# Mutating a minibinder against an archaeal ArsR-type protein

The binder covered a mostly helical surface of an archaeal HTH ArsR-type domain-containing protein, where leucines and phenylalanines formed a hydrophobic patch bordered by charged side chains.

Target sequence: MLEALISSETRVKVLTLFLLNPDKEYYIRQVERLVGKNYALVRKELAHLEEFGLLSSETKGNQTYYTVDQTFFLYPELQRLVLKTEGVARVLKEQLDELGDLECIFIYGSFASGTAGAKSDIDLFLVGDVDESRLIPLINESERTLQREINYTLVKKEELRERIDRADPFVTNVLSRPKVMILGEGCCGETPGDGRED

Starting binder, 89 residues: QEFTEEDRQLLIILAILLLQGFDDGDEDEDKEEKRKNIEAAIDLIEYLIRRFERRLARSSSGASATKLLAAIRQLQRLLRRLRKRRARQ

Predicted structure:
């Protein structure tokens, strides 16, 4: 979705890096290495995102460091968009056919609620009959690329139903809180009663 | 959390328009399309300001009013930046 709306691959990669690591600062050469784009493209893009208001910069010695300005009023919506479409979401969506019978994937926890800090993990919930031996390498690759741990919970649809029916404390808590849906709109939609839509 | 789901959808659209509208994108990009995106972003910001001002006028809550006012101020700052960029073509 994001690459269909934003034609610049460099912009998408730079946005993803910063929006999934809003607590970190990067200098230009570091961004070049992490996103795999040439210096001139990266420098131009960083300048654009600073003018846009998402990034701020500070010169320390001979280096200019960039960080996300979390007070930028569009920051929460941009982070949500990236969580739905990039990083682990992209990796999983590209491999859906090989993973098995996935019903639903969503992010929960601090990233979904917008309260993530420097030590926050990405909390991932998957519903389906999934080959975990194929899932684990994709999660590990995503952790290395994002420089952030991903905790996942995998349950089958029948087990989710059973846990919902018995009011399992973990499942009840997860389903009652903010979620960023990656795949599947109805897998958790047995009338949660919150009226919220994405 | 003061934003409705419709508010959030409009803010996402605004974010996309702004990212598409910056004139130093890829060299293959159509400059006319970028200008149209800046114009659309300006129109949407003006709409959002009016929408939030109307909501502010009906608000009796100090906390809700404070957040709406902050959103209006940020939209006004962004509008000034975009109008300046439009003037430069």
């Amino acid at each position: 979705m994001l690459e269909a709306l934003i034609s610049s691959e460099t912009r998408v990669k730079v946005l993803t890096l910063f929006l999934l690591n809003p607590d970190k600062e990067y200098y230009i050469r570091q961004v070049e290495r992490l996103v795999g784009k040439n210096y001139a493209l990266v420098r131009k893009e960083l300048a654009h995102l600073e003018e846009f208001g998402l990034l701020s910069s500070e010169t320390k010695g001979n280096q200019t460091y960039y960080t996300v300005d979390q007070t930028f009023f569009l920051y929460p919506e941009l982070q949500r968009l990236v969580l739905k479409t990039e990083g682990v979401a992209r990796v999983l969506k590209e491999q859906l056919d090989e993973l098995g019978d996935l019903e639903c994937i969503f992010i929960y926890g601090s990233f979904a609620s917008g309260t993530a800090g420097a030590k926050s993990d990405i909390d991932l919930f998957l519903v389906g009959d999934v080959d975990e031996s194929r899932l684990i390498p994709l999660i590990n690759e995503s952790e290395r690329t994002l420089q952030r741990e991903i905790n996942y919970t995998l349950v089958k649809k029948e087990e989710l139903r059973e846990r919902i029916d018995r009011a399992d404390p973990f499942v009840t808590n997860v389903l009652s809180r903010p979620k960023v849906m990656i795949l599947g709109e109805g897998c958790c939609g047995e009338t949660p009663g919150d009226g919220r839509e994405d | 959390q003061e934003f409705t789901e419709e508010d959030r959808q409009l803010l996402i659209i605004l974010a996309i328009l702004l990212l598409q509208g910056f004139d130093d994108g890829d060299e293959d990009e159509d400059k006319e399309e970028k200008r149209k995106n800046i114009e659309a972003a300006i129109d949407l910001i003006e709409y959002l300001i009016r929408r939030f001002e109307r909501r502010l006028a009906r608000s009796s809550s100090g906390a809700s009013a404070t957040k709406l006012l902050a959103a209006i101020r940020q939209l006004q700052r962004l509008l000034r930046r975009l109008r300046k960029r439009r003037a430069r073509q």

None of these binders was made or assayed, so all structures and binding outcomes are computed predictions.

In the starting model, Leu11, Leu14, Ala15, Leu18 and Leu19 of the binder's first helix lay across target Phe73, Leu74, Leu78, Phe52 and Ile6. The following loop reached the polar border, while the third helix also rested on target Phe73. Each design was compared with the parent sequence, meaning the best one up to that point.

## Design 1: Q9R

Q9R, in the first helix, left predicted binding about the same. Binder Gln9 had only grazed target Asp198, and arginine found no lasting partner despite its complementary charge. New contacts elsewhere, including binder Leu14 against target Leu74, brought no clear benefit, and the parent sequence was kept.

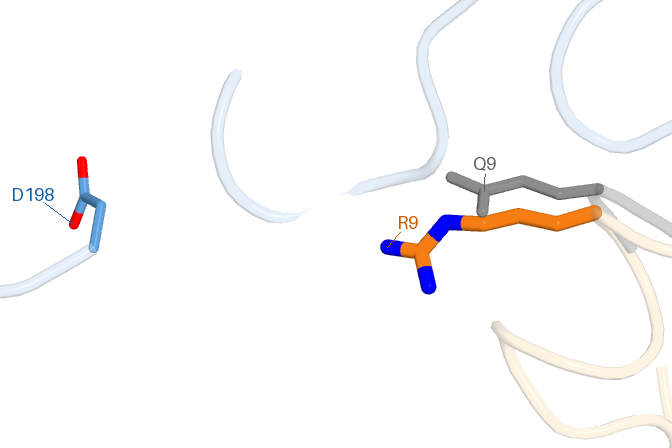
Q9R is shown with target Asp198, with the old side chain in gray, the new one in orange and the target residue in blue. Each close-up shows one of several predicted models, with close polar atoms joined by dashes; the description keeps to bonds found in a majority of the models.

## Design 2: E29D

Predicted binding held steady with the loop mutation E29D, which was not retained. Aspartate, one methylene shorter, lost the hydrogen bond from binder Glu29 to target Ser7, suggesting that this bond contributed little.

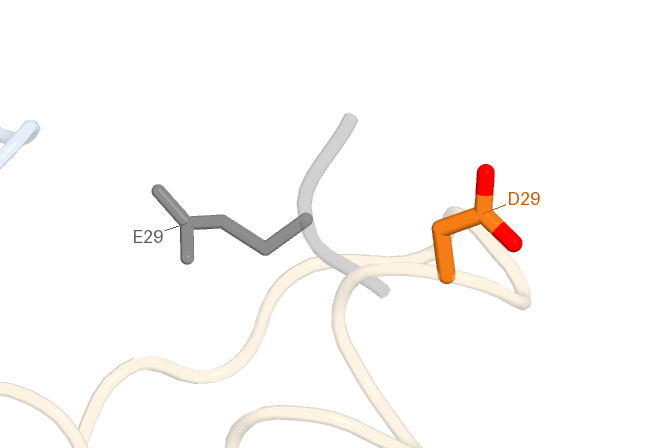
E29D is shown with the old binder overlaid on the new pose and no target residue close enough to draw.

## Design 3: L10F+L11M

L10F+L11M made no real difference to predicted binding and was set aside. In the first helix, binder position 10 had no steady target contact as leucine or phenylalanine. Binder Met11 preserved leucine's packing against target Phe73 and Leu74 and also reached Glu77.

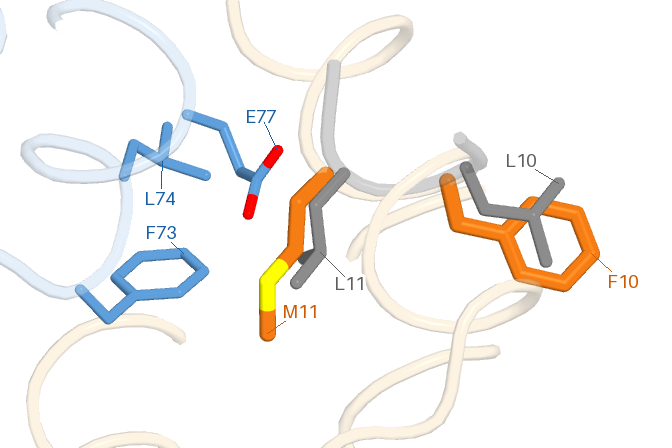
L10F+L11M appears with target Phe73, Leu74 and Glu77.

## Design 4: E5D+F22I

With E5D+F22I, predicted binding matched that of the parent sequence, which stayed in place. Binder Asp5, in the first helix, gave up glutamate's contact with target Arg196 and merely brushed Asp198. In the binder loop, Phe22 had rested on target Glu51 and Phe52, whereas Ile22 met Arg11, His48 and Phe52. An aromatic ring seemed dispensable there.

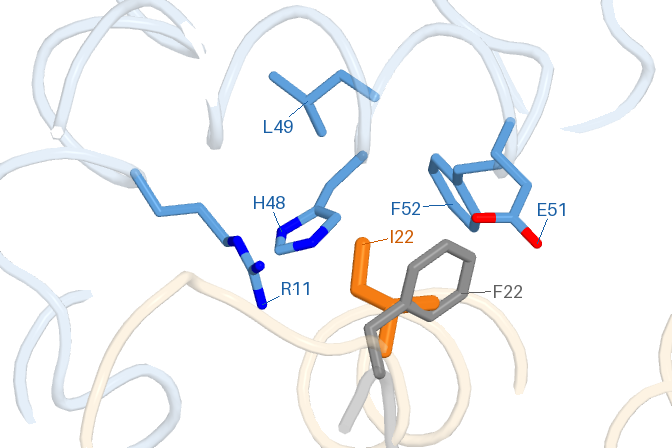
F22I is drawn among target Arg11, His48, Leu49, Glu51 and Phe52.

## Design 5: R77H

The third-helix mutation R77H was neutral for predicted binding and was dropped. Neither arginine nor histidine engaged the target steadily, which probably explains why the charge mattered so little.

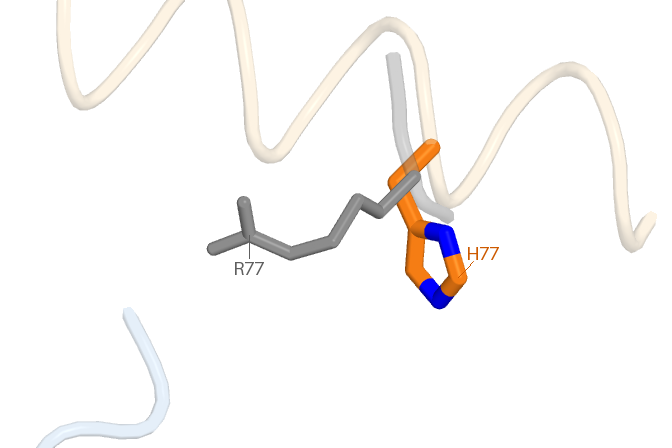
R77H is shown with no target residue near enough to draw.

## Design 6: E5P+L78I

E5P+L78I gave essentially unchanged predicted binding, and neither mutation was kept. Proline at binder position 5 lost the contact with target Arg196. In the third helix, binder Ile78 retained leucine's contact with target Phe73 and added Phe72, so either hydrophobic isomer appeared to suit these rings.

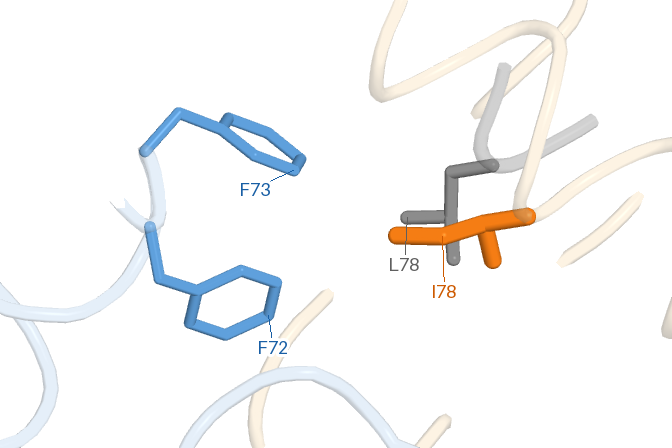
L78I sits beside target Phe72 and Phe73.

## Design 7: D26R

Reversing a loop charge with D26R hardly moved predicted binding. Binder Asp26 had no steady partner, and Arg26 only skimmed target Ser7. The backbone at binder Phe22 and Asp23 gained hydrogen bonds to target Arg11, while Phe22 left target Glu51. The parent sequence remained as it was.

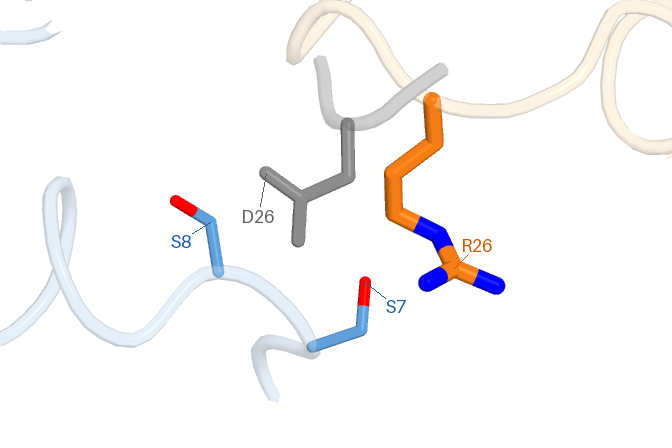
D26R is pictured with target Ser7 and Ser8.

## Design 8: Q9W+L18Q

Predicted binding was weaker with Q9W+L18Q, so this first-helix pair was discarded. Binder Trp9 made no lasting contact. Binder Gln18 still lay against target Phe52, but presented a polar amide where leucine had offered hydrocarbon. Binder Leu19 also lost target Ile6, and binder Gln74 lost its hydrogen bond to the target Phe73 backbone. Polarity at position 18 was a plausible cause, although neither mutation was tried alone.

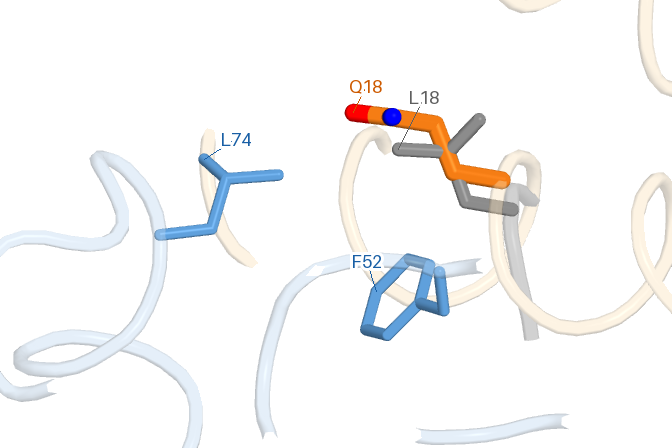
L18Q is shown with target Phe52 and Leu74.

## Design 9: L18G+L19Q

L18G+L19Q made predicted binding far weaker and was rejected. In the parent sequence, both leucines touched target Phe52, and Leu19 also met target Ile6 and Arg11. The mutant could not be placed reliably, leaving its contacts unknown. Glycine removes a side chain and tends to destabilize helices, while glutamine adds polarity, so together they probably disrupted the first helix's hydrophobic face.

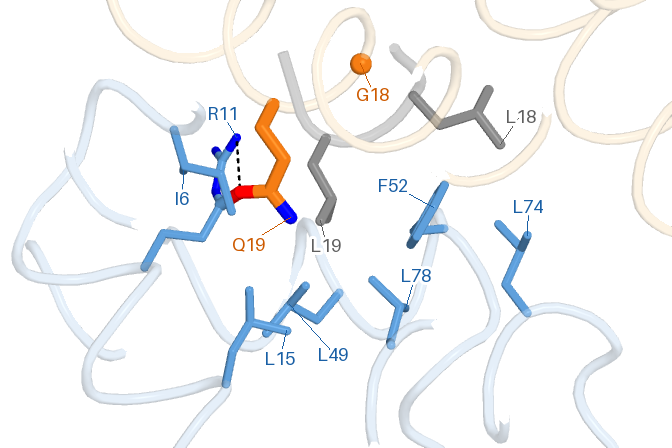
L18G+L19Q appears with target Ile6, Arg11, Leu15, Leu49, Phe52, Leu74 and Leu78.

## Design 10: E5I+L11I

After E5I+L11I, predicted binding was about level, and the parent sequence stood. Binder Ile5 lost the contact with target Arg196, which again seemed expendable. Binder Ile11 stayed on target Phe73 but traded Leu74 for Glu77. Target Phe73 also picked up binder Phe3 and Ala71 while losing binder Leu78.

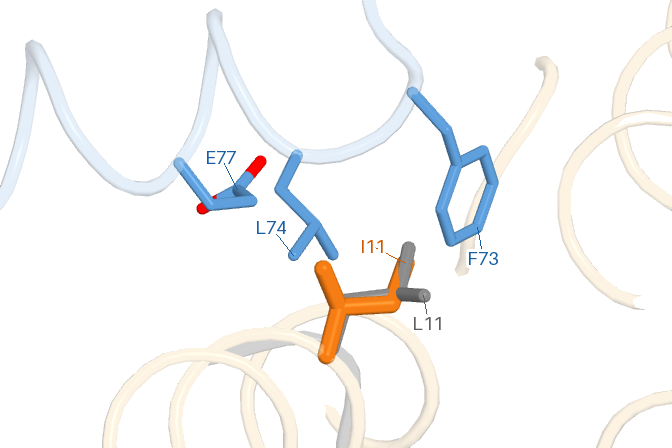
L11I is drawn with target Phe73, Leu74 and Glu77.

## Design 11: L11Q

L11Q had no appreciable effect on predicted binding and was not adopted. Binder Gln11 touched target Phe73 and Leu74 as leucine had, and binder Asp23 gained a hydrogen bond to target Ser7. Position 11 apparently tolerated an amide, perhaps because its methylenes could pack while its tip stayed solvated.

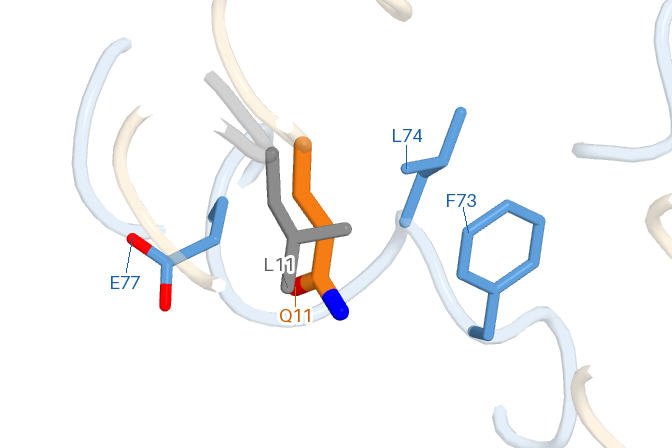
Target Phe73, Leu74 and Glu77 accompany L11Q in this close-up.

## Design 12: A15Q+E29L

For A15Q+E29L, predicted binding was much weaker, and the pair was abandoned. Binder Ala15, in the first helix, had sat against target Leu78, and loop residue Glu29 had hydrogen-bonded to target Ser7. No trustworthy pose emerged for the mutant. Because E29D had shed that bond harmlessly, crowding by the larger, polar Gln15 seemed the likelier cause, though a loop leucine could also have hurt.

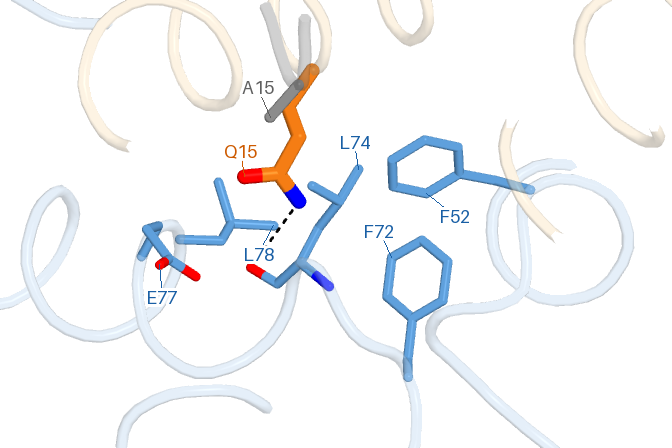
A15Q is shown among target Phe52, Phe72, Leu74, Glu77 and Leu78.

## Design 13: Q9R+L11M

Q9R+L11M produced stronger predicted binding and became the parent sequence. Binder Arg9 lacked a steady partner where glutamine had grazed target Asp198, and binder Met11 kept leucine's contacts with target Phe73 and Leu74. Binder Leu19 newly reached target Leu15. Neither mutation had helped in its earlier design, and these contacts did not clearly explain why the pair did.

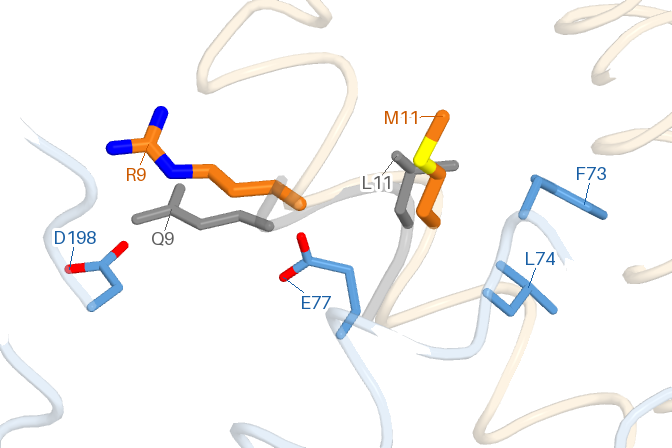
Q9R+L11M is pictured with target Phe73, Leu74, Glu77 and Asp198.

## Design 14: A70R

Adding A70R in the third helix made predicted binding stronger, and it joined Q9R+L11M in the parent sequence. Binder Ala70 had made no steady contact, whereas Arg70 lay against target Thr71. Binder Leu19 also regained packing against target Arg11. Arginine formed no salt bridge, so its reach may have mattered more than its charge.

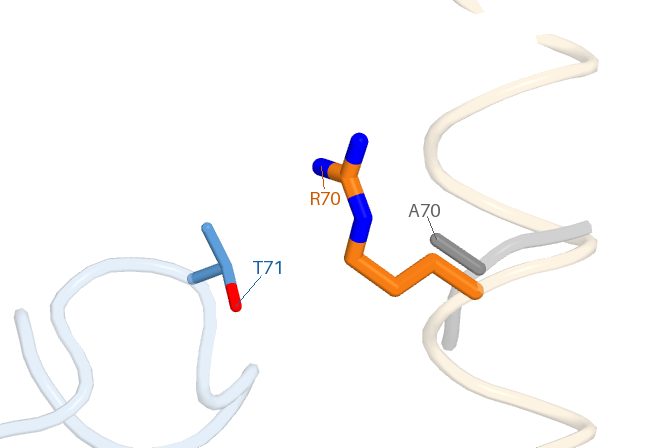
A70R appears beside target Thr71.

## Design 15: R51V

Predicted binding stayed much the same with R51V, which was not carried forward. This second-helix position had no stable target contact with either side chain, consistent with the lack of effect.

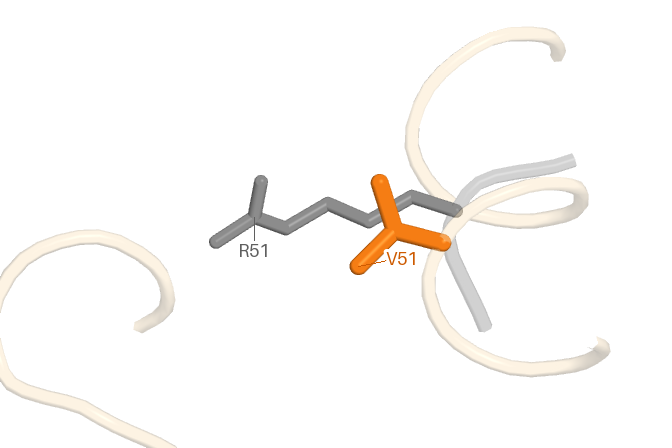
R51V is shown without target residues, none being close enough to draw.

## Design 16: I12L+F22T

With I12L+F22T, predicted binding was stronger, and both mutations were kept. In the first helix, binder Leu12 preserved isoleucine's contact with target Glu77 and added Leu81. Binder Phe22 had packed against target Glu51 and Phe52 and made backbone hydrogen bonds to Arg11 and His48, while Thr22 held no steady contact.

Its neighbor Asp23, however, left target Ser7 to form a salt bridge with target Arg11 and to hydrogen-bond and pack with His48. Binder Leu78 lost contact with target Phe72. The gain could have come from helix packing, the altered loop contacts or both, since neither mutation was isolated.

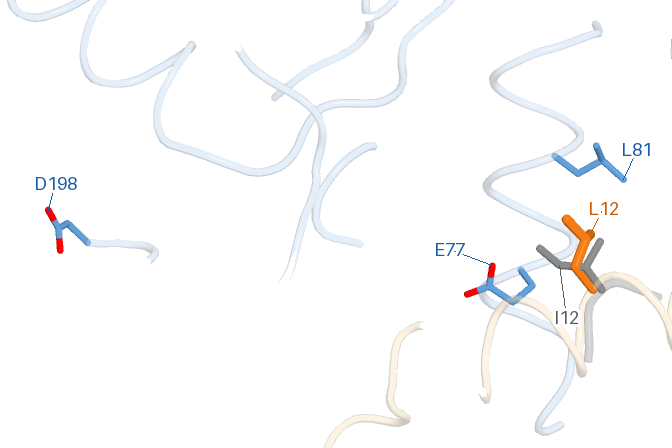
I12L is drawn with target Glu77, Leu81 and Asp198.

## The resulting binder: Q9R+L11M+I12L+F22T+A70R

Design 16 was the best overall, with far stronger predicted binding than the starting binder and a confidently modelled interface.

Final sequence: QEFTEEDRRLMLILAILLLQGTDDGDEDEDKEEKRKNIEAAIDLIEYLIRRFERRLARSSSGASATKLLRAIRQLQRLLRRLRKRRARQ

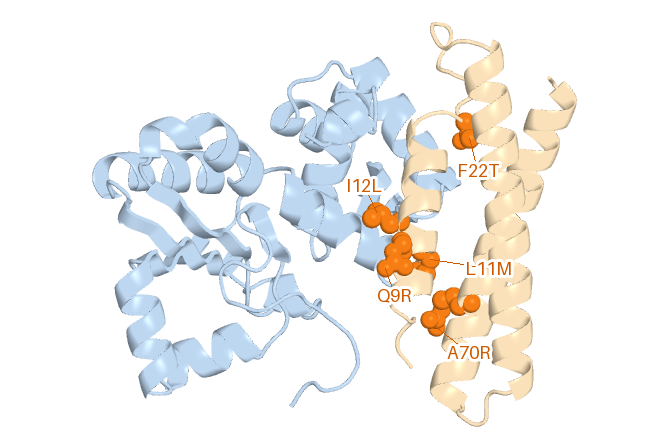
The whole final complex shows the target in pale blue and the binder in pale orange, with side chains that differ from the start as orange spheres.

## What this target wants from a binder

The predictions favored a hydrophobic first-helix face, with binder Leu18 and Leu19 on target Phe52 and a small Ala15 against target Leu78. Every design that altered those positions had weaker predicted binding, although each carried two mutations. That argued against polar residues or glycine in place of the leucines, and against a large polar residue at 15. Binder position 11 accepted leucine, isoleucine, methionine or glutamine, while leucine at 12 reached target Leu81.

In the best model, binder Met11, Leu14, Ala71, Gln74, Leu75 and Leu78 surrounded target Phe73 with largely nonpolar packing. The border suited polar side chains: binder Asp23 paired with target Arg11 and His48, binder Arg81 with target Glu51, and the long binder Arg70 with target Thr71, while binder Gln20 and Gln74 hydrogen-bonded to the target backbone. The predictions favored preserving the hydrophobic center and refining its edges, whereas the substitutions tried at binder positions 26, 51 and 77, which lacked steady contacts, offered little.